Q: The target is a Tyr recombinase domain-containing protein from Bacillales, and the binder is a 67-residue minibinder.
Target sequence: MKTVQPIRDDRIIEGMKHYFRSRSMRNYLFFCIGIYSGLRVSDLLTITVREARYNYINKVEKKNGHSKRFVVHPSIRSDLDTFIADKADDEYLFASRQRKTISQLKQQPIDRSTAYRFLNEAARKFGLEEFGNHTLRKTWGYRLYQQDERNLALLIDAFGHSDMRVTLRYIGLTQDLLDRATMRMR
Starting design: SEIEELRAELRRSKPEFDRNYAIREEALRRTGGDPYAAFRSLSPTERRFLADYVQNAVMLELALADQ

Structure prediction before any mutation:
């Protein structure tokens, strides 16, 4: 069984960002928020327009009930603001364009199959293996922990001196450290 | 599942990680206890093995915490 791999090449990430931005602002924002936040696809799909209006998005993850806050990366702030300018606060950020049934009174988010379809279409154009479960989340982890050699060296050092739960709390203990790392991502 | 995949990968890569970590500990002594200097003194292959193992370990802990 193959382990799902992150996207490691910044040129591919930039290529995919440009590809999406030229074709669908919704898909562009989905991809970018995915790699900047580390949210699961299921939680990305439930982000509301209200949540997206602030400099930070606060999200309670569906699977575990834990609260997660992440800064909206400055490179997408203007596009995000333009995208949501005419939308109601209670709409989903990544809304489906089609009404599924008469019984649905509120526009639904895109579903997981739709998200994986446009992600895989772009992946094929850039020679990537198919997007699997958690590819976006693993790409976020790679960029957060591995791209900065100083941070990576410190993480490796902490790994050898602490059990993994202590190490995990160390790297996630302060929201300020996560926010600064996100702001440094390209 | 993601957890099963990560556990299998960590088990498979553990011997190579231990070897490279021992090399890193030697480098740490040579560089006066500076983790960054120690890391830079390693080969690209050694750095990649250490980084990938640690990332998979972090991802496993995140996946377990999310259960």
């Amino acid at each position: 069984m193959k382990t799902v791999q992150p996207i490691r090449d910044d040129r591919i990430i930039e290529g995919m960002k440009h590809y999406f931005r030229s074709r669908s602002m919704r898909n562009y924002l989905f991809f970018c928020i995915g790699i900047y936040s580390g949210l699961r696809v299921s939680d990305l799909l439930t982000i509301t327009v209200r949540e997206a209006r602030y400099n930070y998005i606060n999200k309670v993850e569906k699977k575990n009930g834990h609260s997660k806050r992440f800064v909206v990366h400055p490179s997408i702030r203007s596009d995000l603001d333009t995208f949501i300018a005419d939308k109601a606060d209670d709409e989903y950020l990544f809304a489906s364009r089609q009404r599924k049934t008469i019984s649905q009174l509120k526009q639904q988010p895109i579903d997981r199959s739709t998200a994986y379809r446009f992600l895989n279409e772009a992946a094929r154009k850039f020679g990537l293996e198919e997007f699997g479960n958690h590819t976006l989340r693993k790409t976020w982890g790679y960029r957060l922990y591995q791209q900065d050699e100083r941070n990576l060296a410190l993480l490796i050092d902490a790994f050898g001196h602490s059990d993994m739960r202590v190490t995990l709390r160390y790297i996630g203990l302060t929201q300020d450290l996560l926010d600064r790392a996100t702001m440094r991502m390209r | 599942s993601e957890i099963e995949e990560l556990r299998a990968e960590l088990r498979r890569s553990k011997p190579e990680f231990d070897r490279n970590y021992a090399i890193r500990e030697e480098a740490l002594r040579r560089t006066g206890g500076d983790p960054y200097a120690a890391f830079r003194s390693l080969s690209p292959t050694e750095r990649r093995f250490l980084a990938d193992y640690v990332q998979n370990a972090v991802m496993l802990e995140l996946a377990l915490a999310d259960q």
How does the starting design sit?

A: Everything said here about structure and binding is computed, not measured at the bench. In the model, the binder's three helices lie mainly against target helices spanning Arg137 to Ile171. On helix 1, Phe17 packs on target Phe159, Tyr21 on Ile156 and Gly160, and Arg24 forms a salt bridge with Asp157. On helix 2, Phe39 covers Glu149, Leu152, Ala153 and Ile156. On helix 3, Val54 meets Leu155, Ile156 and Phe159, while Asp52 pairs with Arg8. Binder Arg48 also sits near Arg8, like charge facing like.

Q: First, Leu6Arg, Glu9Tyr and Leu50Pro together. The old residues make only slight contacts: Leu6 with Lys138, Glu9 with Thr3, and Leu50, in helix 3, with Ile156. Label the variant as gain, loss or neutral with respect to binding.

A: Loss, and a large one, by prediction. The starting design remains the incumbent. The model can't place this variant reliably, so its new contacts are unknown. Proline tends to disrupt helices, which may contribute, but the three mutations aren't separated.

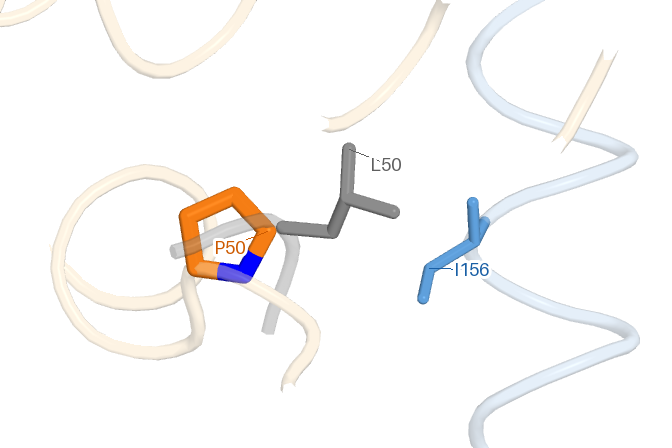
Leu50Pro laid onto the earlier design's pose, near target Ile156, with the old side chain gray, the new one orange and target residues blue. These views use one predicted model apiece and draw its polar contacts as dashes; the text goes by what most predictions agree on, which may be fewer bonds.

Q: Next, Tyr36Leu, Arg48Asp, Ala51Phe and Glu61Gln. Tyr36 packs on Glu149 and Arg150, Arg48 crowds Arg8, Ala51 touches Gln146 and Leu152, and Glu61 rests on Leu168. Would ordering this design give me a better binder than I have now?

A: Yes, a better predicted binder, and it becomes the incumbent. Asp48 now forms a salt bridge with Arg8, and Phe51 spreads over Gly141, Tyr142, Tyr145, Leu152 and Leu155. Leu36 keeps its predecessor's contacts, and Gln61 moves to Met164. The whole pose shifts, and Asp66 loses its salt bridge with Arg137. Swapping a charge clash for a charge match and adding aromatic surface plausibly help, though the shares can't be divided.

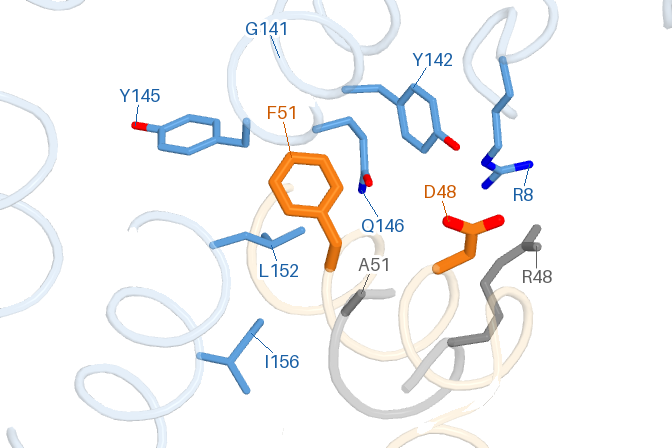
Ala51Phe and Arg48Asp, with target Arg8, Gly141, Tyr142, Tyr145, Gln146, Leu152 and Ile156.

Q: Suppose Glu9Leu, Pro35Ile, Asn56Leu and Ala63Leu were present. Glu9 packs on Thr3, Pro35 on Asp157, Asn56 hydrogen-bonds to Lys138, and Ala63 just reaches Arg40. Would this binder become a poorer binder of the target?

A: Yes, a much poorer one, as modelled, so the incumbent stays. No trustworthy placement emerges to show new contacts. Leucine's side chain can't replace the hydrogen bond from Asn56, which may be part of the cost.

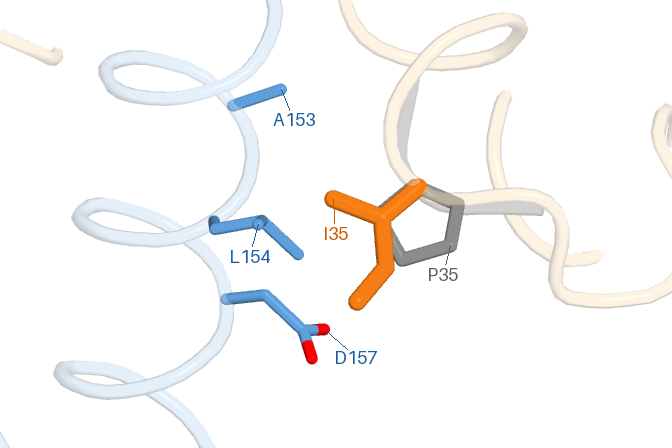
Pro35Ile laid onto the earlier design's pose, with target Ala153, Leu154 and Asp157.

Q: Now three in helix 1: Arg12Ile, Arg24Phe and Leu28Lys. Arg12 lightly touches Met1 and Lys2, Arg24 holds a salt bridge with Asp157, and Leu28 skims Asp157 and His161. Gain, loss or neutral?

A: Gain, by prediction, and this design is the new incumbent. Ile12 packs on Met1, Phe24 on Ile156 and Asp157, and Lys28 takes over the salt bridge with Asp157. Elsewhere, Asp48 gains a hydrogen bond to Tyr142. A likely reason is that the charge pairing survives at a new position while position 24 offers Ile156 a greasy surface.

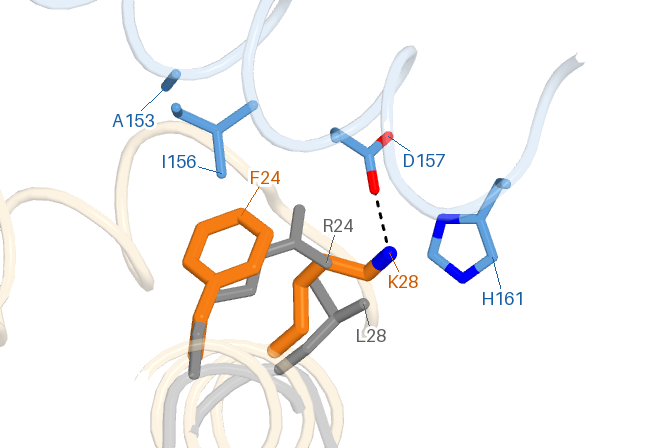
Arg24Phe and Leu28Lys, with target Ala153, Ile156, Asp157 and His161.

Q: Then Arg47Lys, Phe51Ala, Gln55Phe and Val58Ile, all in helix 3. Arg47 forms a salt bridge with Glu149, Phe51 covers its five-residue patch, Gln55 packs on Lys138, and Val58 on Ile171. Would this be a better binder than the incumbent?

A: No, a much worse one is expected, and the incumbent stays. Lys47 keeps the salt bridge, and Ile58 adds Leu155 and Thr167. Phe55 turns to Trp140 and Gly141, but Ala51 reaches only Tyr145 and Leu152. The lost aromatic surface at 51 is a plausible cause, not an isolated one.

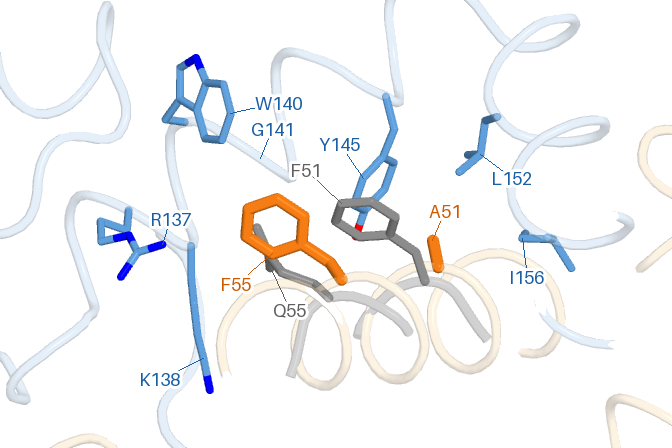
Phe51Ala and Gln55Phe, with target Arg137, Lys138, Trp140, Gly141, Tyr145, Leu152 and Ile156.

Q: Suppose Leu6Phe, Asn56Asp and Val58Ile were present. Leu6 only grazes His134, Asn56 hydrogen-bonds to Lys138, and Val58 packs on Ile171. Would the design become poorer?

A: Yes, much poorer in the prediction; the incumbent is unchanged. Yet the local contacts look good: Phe6 packs on His134, Asp56 forms a salt bridge with Lys138, and Ile58 meets Leu155 and Thr167. Farther away, Glu2 loses its salt bridge with Arg137, and Glu9 lets go of Thr3 and the backbone of Val4. Those losses may matter, but the contacts don't fully explain the drop.

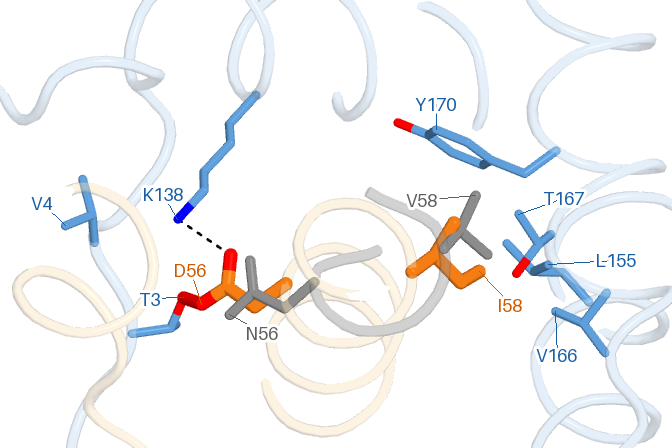
Val58Ile and Asn56Asp, with target Thr3, Val4, Lys138, Leu155, Val166, Thr167 and Tyr170.

Q: Label this one: Phe24His, Leu36Ala, Arg40Met and Asn56Ala. Phe24 packs on Ile156 and Asp157, Leu36 on Glu149 and Arg150, Arg40 pairs with Glu149, and Asn56 hydrogen-bonds to Lys138.

A: Loss, again large, by prediction. The incumbent holds. His24 hardly reaches Ile156, Ala36 keeps only Arg150, Met40 rests on Glu149 without a salt bridge, and Ala56 has no lasting contact. Lost charge pairing and smaller side chains fit the result, but four mutations share the blame.

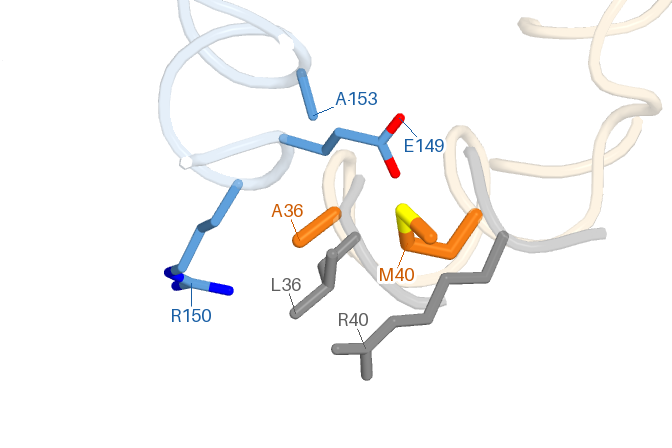
Leu36Ala and Arg40Met, with target Glu149, Arg150 and Ala153.

Q: Would Leu6Phe, Gln55Phe and Asn56Asp give a better binder? Leu6 sits lightly by His134, Gln55 packs on Lys138, and Asn56 hydrogen-bonds to that same lysine.

A: No, a much worse one, according to the model, so the incumbent stays. The variant's position on the target is too uncertain to read contacts from, and the old contacts alone don't explain why. Asp56 should still suit a lysine by charge.

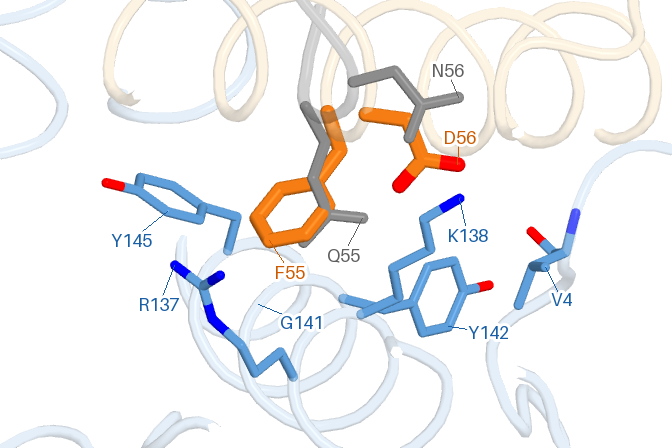
Gln55Phe and Asn56Asp laid onto the earlier design's pose, with target Val4, Arg137, Lys138, Gly141, Tyr142 and Tyr145.

Q: Suppose Arg40Tyr, Met59Lys and Gln61Phe were present. Arg40 pairs with Glu149, Met59 packs on His134 and Lys138, and Gln61 on Met164. A poorer binder?

A: Yes, far poorer as computed, and the incumbent stands. The predicted complex is too unsettled to give contacts. Lys59 would bring positive charge toward target Lys138, one possible reason among three mutations.

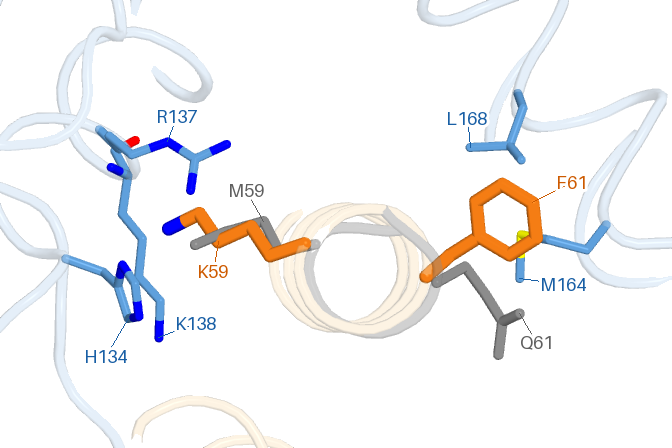
Gln61Phe and Met59Lys laid onto the earlier design's pose, with target His134, Arg137, Lys138, Met164 and Leu168.

Q: Next, Glu2Ser, Leu36Tyr, Phe51Gly and Met59Ala. Glu2 forms salt bridges with Arg40 and Arg137, Leu36 packs on Glu149 and Arg150, Phe51 fills its patch around Tyr142 and Tyr145, and Met59 covers His134 and Lys138. Gain, loss or neutral?

A: Loss, and a heavy one, in the prediction. The incumbent remains. Binding isn't modelled clearly enough to list new contacts. Serine lacks the charge for the arginines and glycine has almost no side chain to fill the patch, so either could contribute.

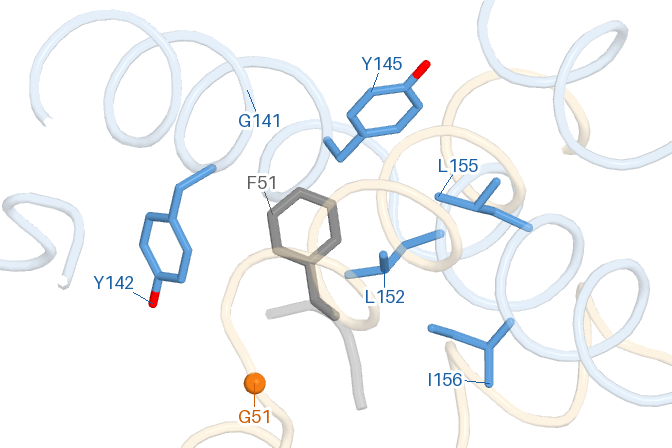
Phe51Gly laid onto the earlier design's pose, with target Gly141, Tyr142, Tyr145, Leu152, Leu155 and Ile156.

Q: What about Glu9Arg, Asp48Thr, Asp52Gln and Val54Ile? Glu9 pairs with Lys138 and touches Thr3 and Val4, Asp48 and Asp52 both pair with Arg8, and Val54 packs on Leu155 and Phe159. Better than the incumbent?

A: No, a much worse binder is predicted, and nothing carries forward. The pose is unreliable, so contacts can't be compared. Both acids facing Arg8 are gone, and Arg9 would bring positive charge toward Lys138; that loss of charge matching is the likeliest explanation.

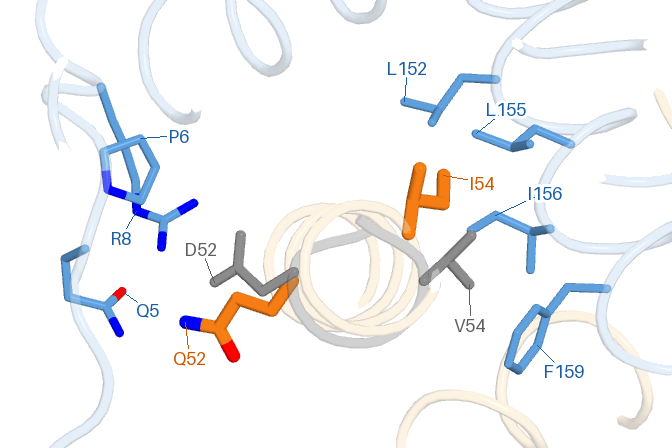
Val54Ile and Asp52Gln laid onto the earlier design's pose, with target Gln5, Pro6, Arg8, Leu152, Leu155, Ile156 and Phe159.

Q: Suppose Phe17Tyr, Lys28Ser, Leu50Phe and Asn56Val were present. Phe17 packs on Phe159, Lys28 pairs with Asp157, Leu50 packs on Ile156, and Asn56 hydrogen-bonds to Lys138. Poorer?

A: Yes, much poorer by prediction; the incumbent stays. Tyr17 and Ser28 hold no steady contact, Phe50 still packs on Ile156, and Val56 scarcely meets Lys138. Serine can't replace lysine's charge opposite Asp157, which may account for part of the loss.

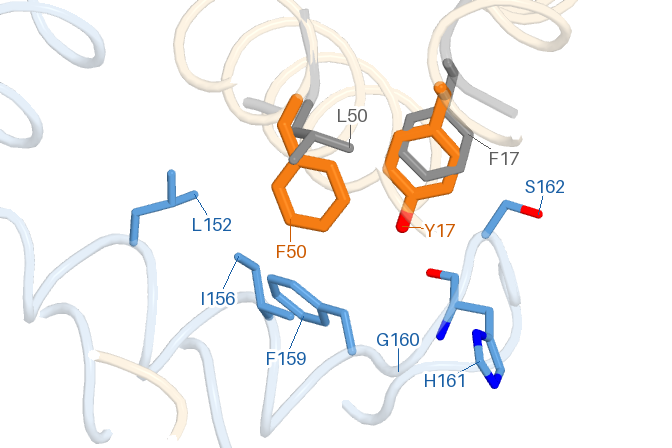
Leu50Phe and Phe17Tyr, with target Leu152, Ile156, Phe159, Gly160, His161 and Ser162.

Q: Label Leu6Asp, Phe17Ile, Pro35Ala and Asp48Glu. Leu6 is lightly placed by His134, Phe17 packs on Phe159, Pro35 on Ala153 and Asp157, and Asp48 pairs with Arg8 and hydrogen-bonds to Tyr142.

A: Loss, large once more in the model, with the incumbent kept. No dependable arrangement shows what replaces the old contacts. Glu48 keeps the negative charge, so missing charge there isn't the answer; the contacts don't single out another.

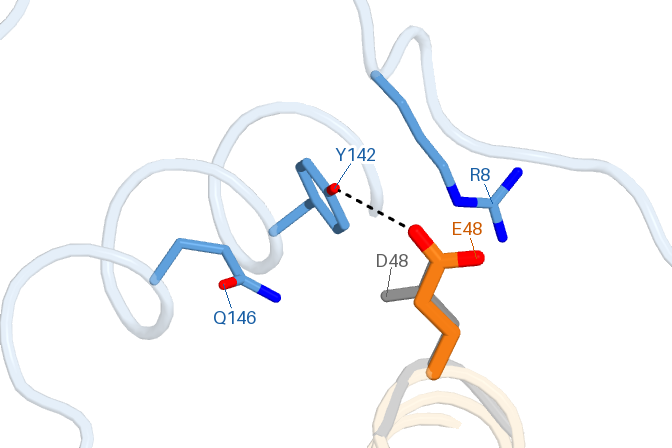
Asp48Glu, with target Arg8, Tyr142 and Gln146.

Q: Would Phe51Ala, Asn56Ser and Met59Leu improve on the incumbent? Phe51 spans Gly141, Tyr142, Tyr145, Leu152 and Leu155, Asn56 hydrogen-bonds to Lys138, and Met59 packs on His134 and Lys138.

A: No, the prediction is a much worse binder, and the incumbent stays. Ser56 keeps its hydrogen bond and Leu59 keeps Lys138, but Ala51 retains only Leu152. Arg47 also loses its salt bridge with Glu149. The shrunken contact at 51 is a reasonable suspect.

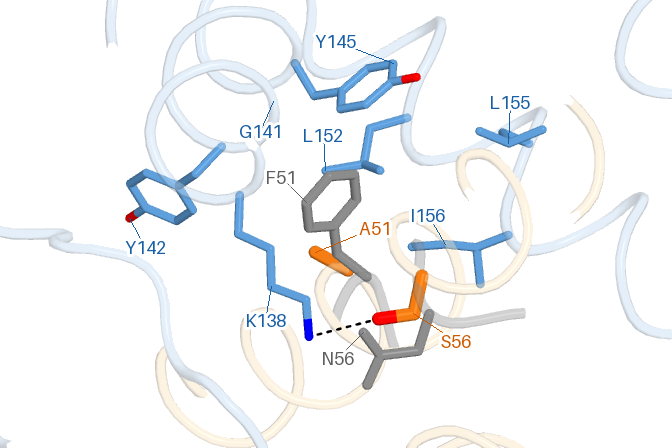
Phe51Ala and Asn56Ser, with target Lys138, Gly141, Tyr142, Tyr145, Leu152, Leu155 and Ile156.

Q: Suppose Leu6Phe, Phe39Tyr and Leu62Ile were present. Leu6 barely meets His134, Phe39 packs on Leu152, Ala153 and Ile156, and Leu62 on Leu168. Would the binder become poorer?

A: No, a better one, as predicted, and it replaces the incumbent. Phe6 packs on His134, and Tyr39 keeps its predecessor's contacts while adding Glu149. Ile62 shifts to a light touch on Arg40 and Arg137. Asp48 gives up Tyr142 and Phe51 gives up Leu155. Tyrosine is aromatic but also polar, which may suit a spot between greasy residues and a glutamate; the other two mutations could matter as well.

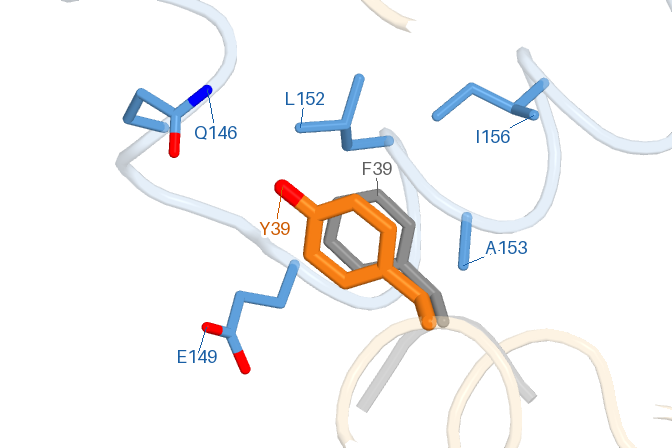
Phe39Tyr, with target Gln146, Glu149, Leu152, Ala153 and Ile156.

Q: Which design is best overall?

A: This last incumbent, predicted to be far better than the starting design. It carries the mutations from all three improved designs.
Final design: SEIEEFRAELRISKPEFDRNYAIFEEAKRRTGGDPLAAYRSLSPTERDFLFDYVQNAVMLQIALADQ

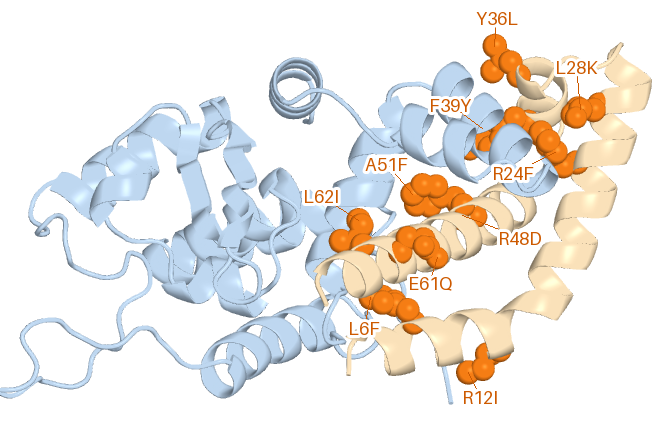
The whole final complex, target pale blue and binder pale orange, with side chains that differ from the start shown as orange spheres.

Q: So what does this target want from a binder?

A: The predictions favor a greasy, partly aromatic core ringed by matched charges. For the core, they favor Phe51 against Gly141, Tyr142, Tyr145 and Leu152, Tyr39 over Leu152, Ala153 and Ile156, Phe24 on Ile156, and Phe17 with Val54 near Phe159. Avoid shrinking position 51: alanine twice and glycine once appear in much poorer designs, though always with other mutations.

For the rim, they favor acids at 48 and 52 facing Arg8, Glu2 facing Arg40 and Arg137, Glu9 facing Lys138, Lys28 facing Asp157, and Arg40 and Arg47 facing Glu149. Avoid like charges there, but don't count on charge alone: Asp48Glu sits in a failed set, and Arg47Lys keeps its salt bridge in another.

Keep Asn56 by Lys138. Every set replacing it is predicted much worse, even when serine preserves the hydrogen bond or aspartate forms a salt bridge, so the reason remains open. Phe6 is context-dependent, appearing in two poorer designs and in the best one. Since mutations always came in groups, treat each of these as a lead to test singly.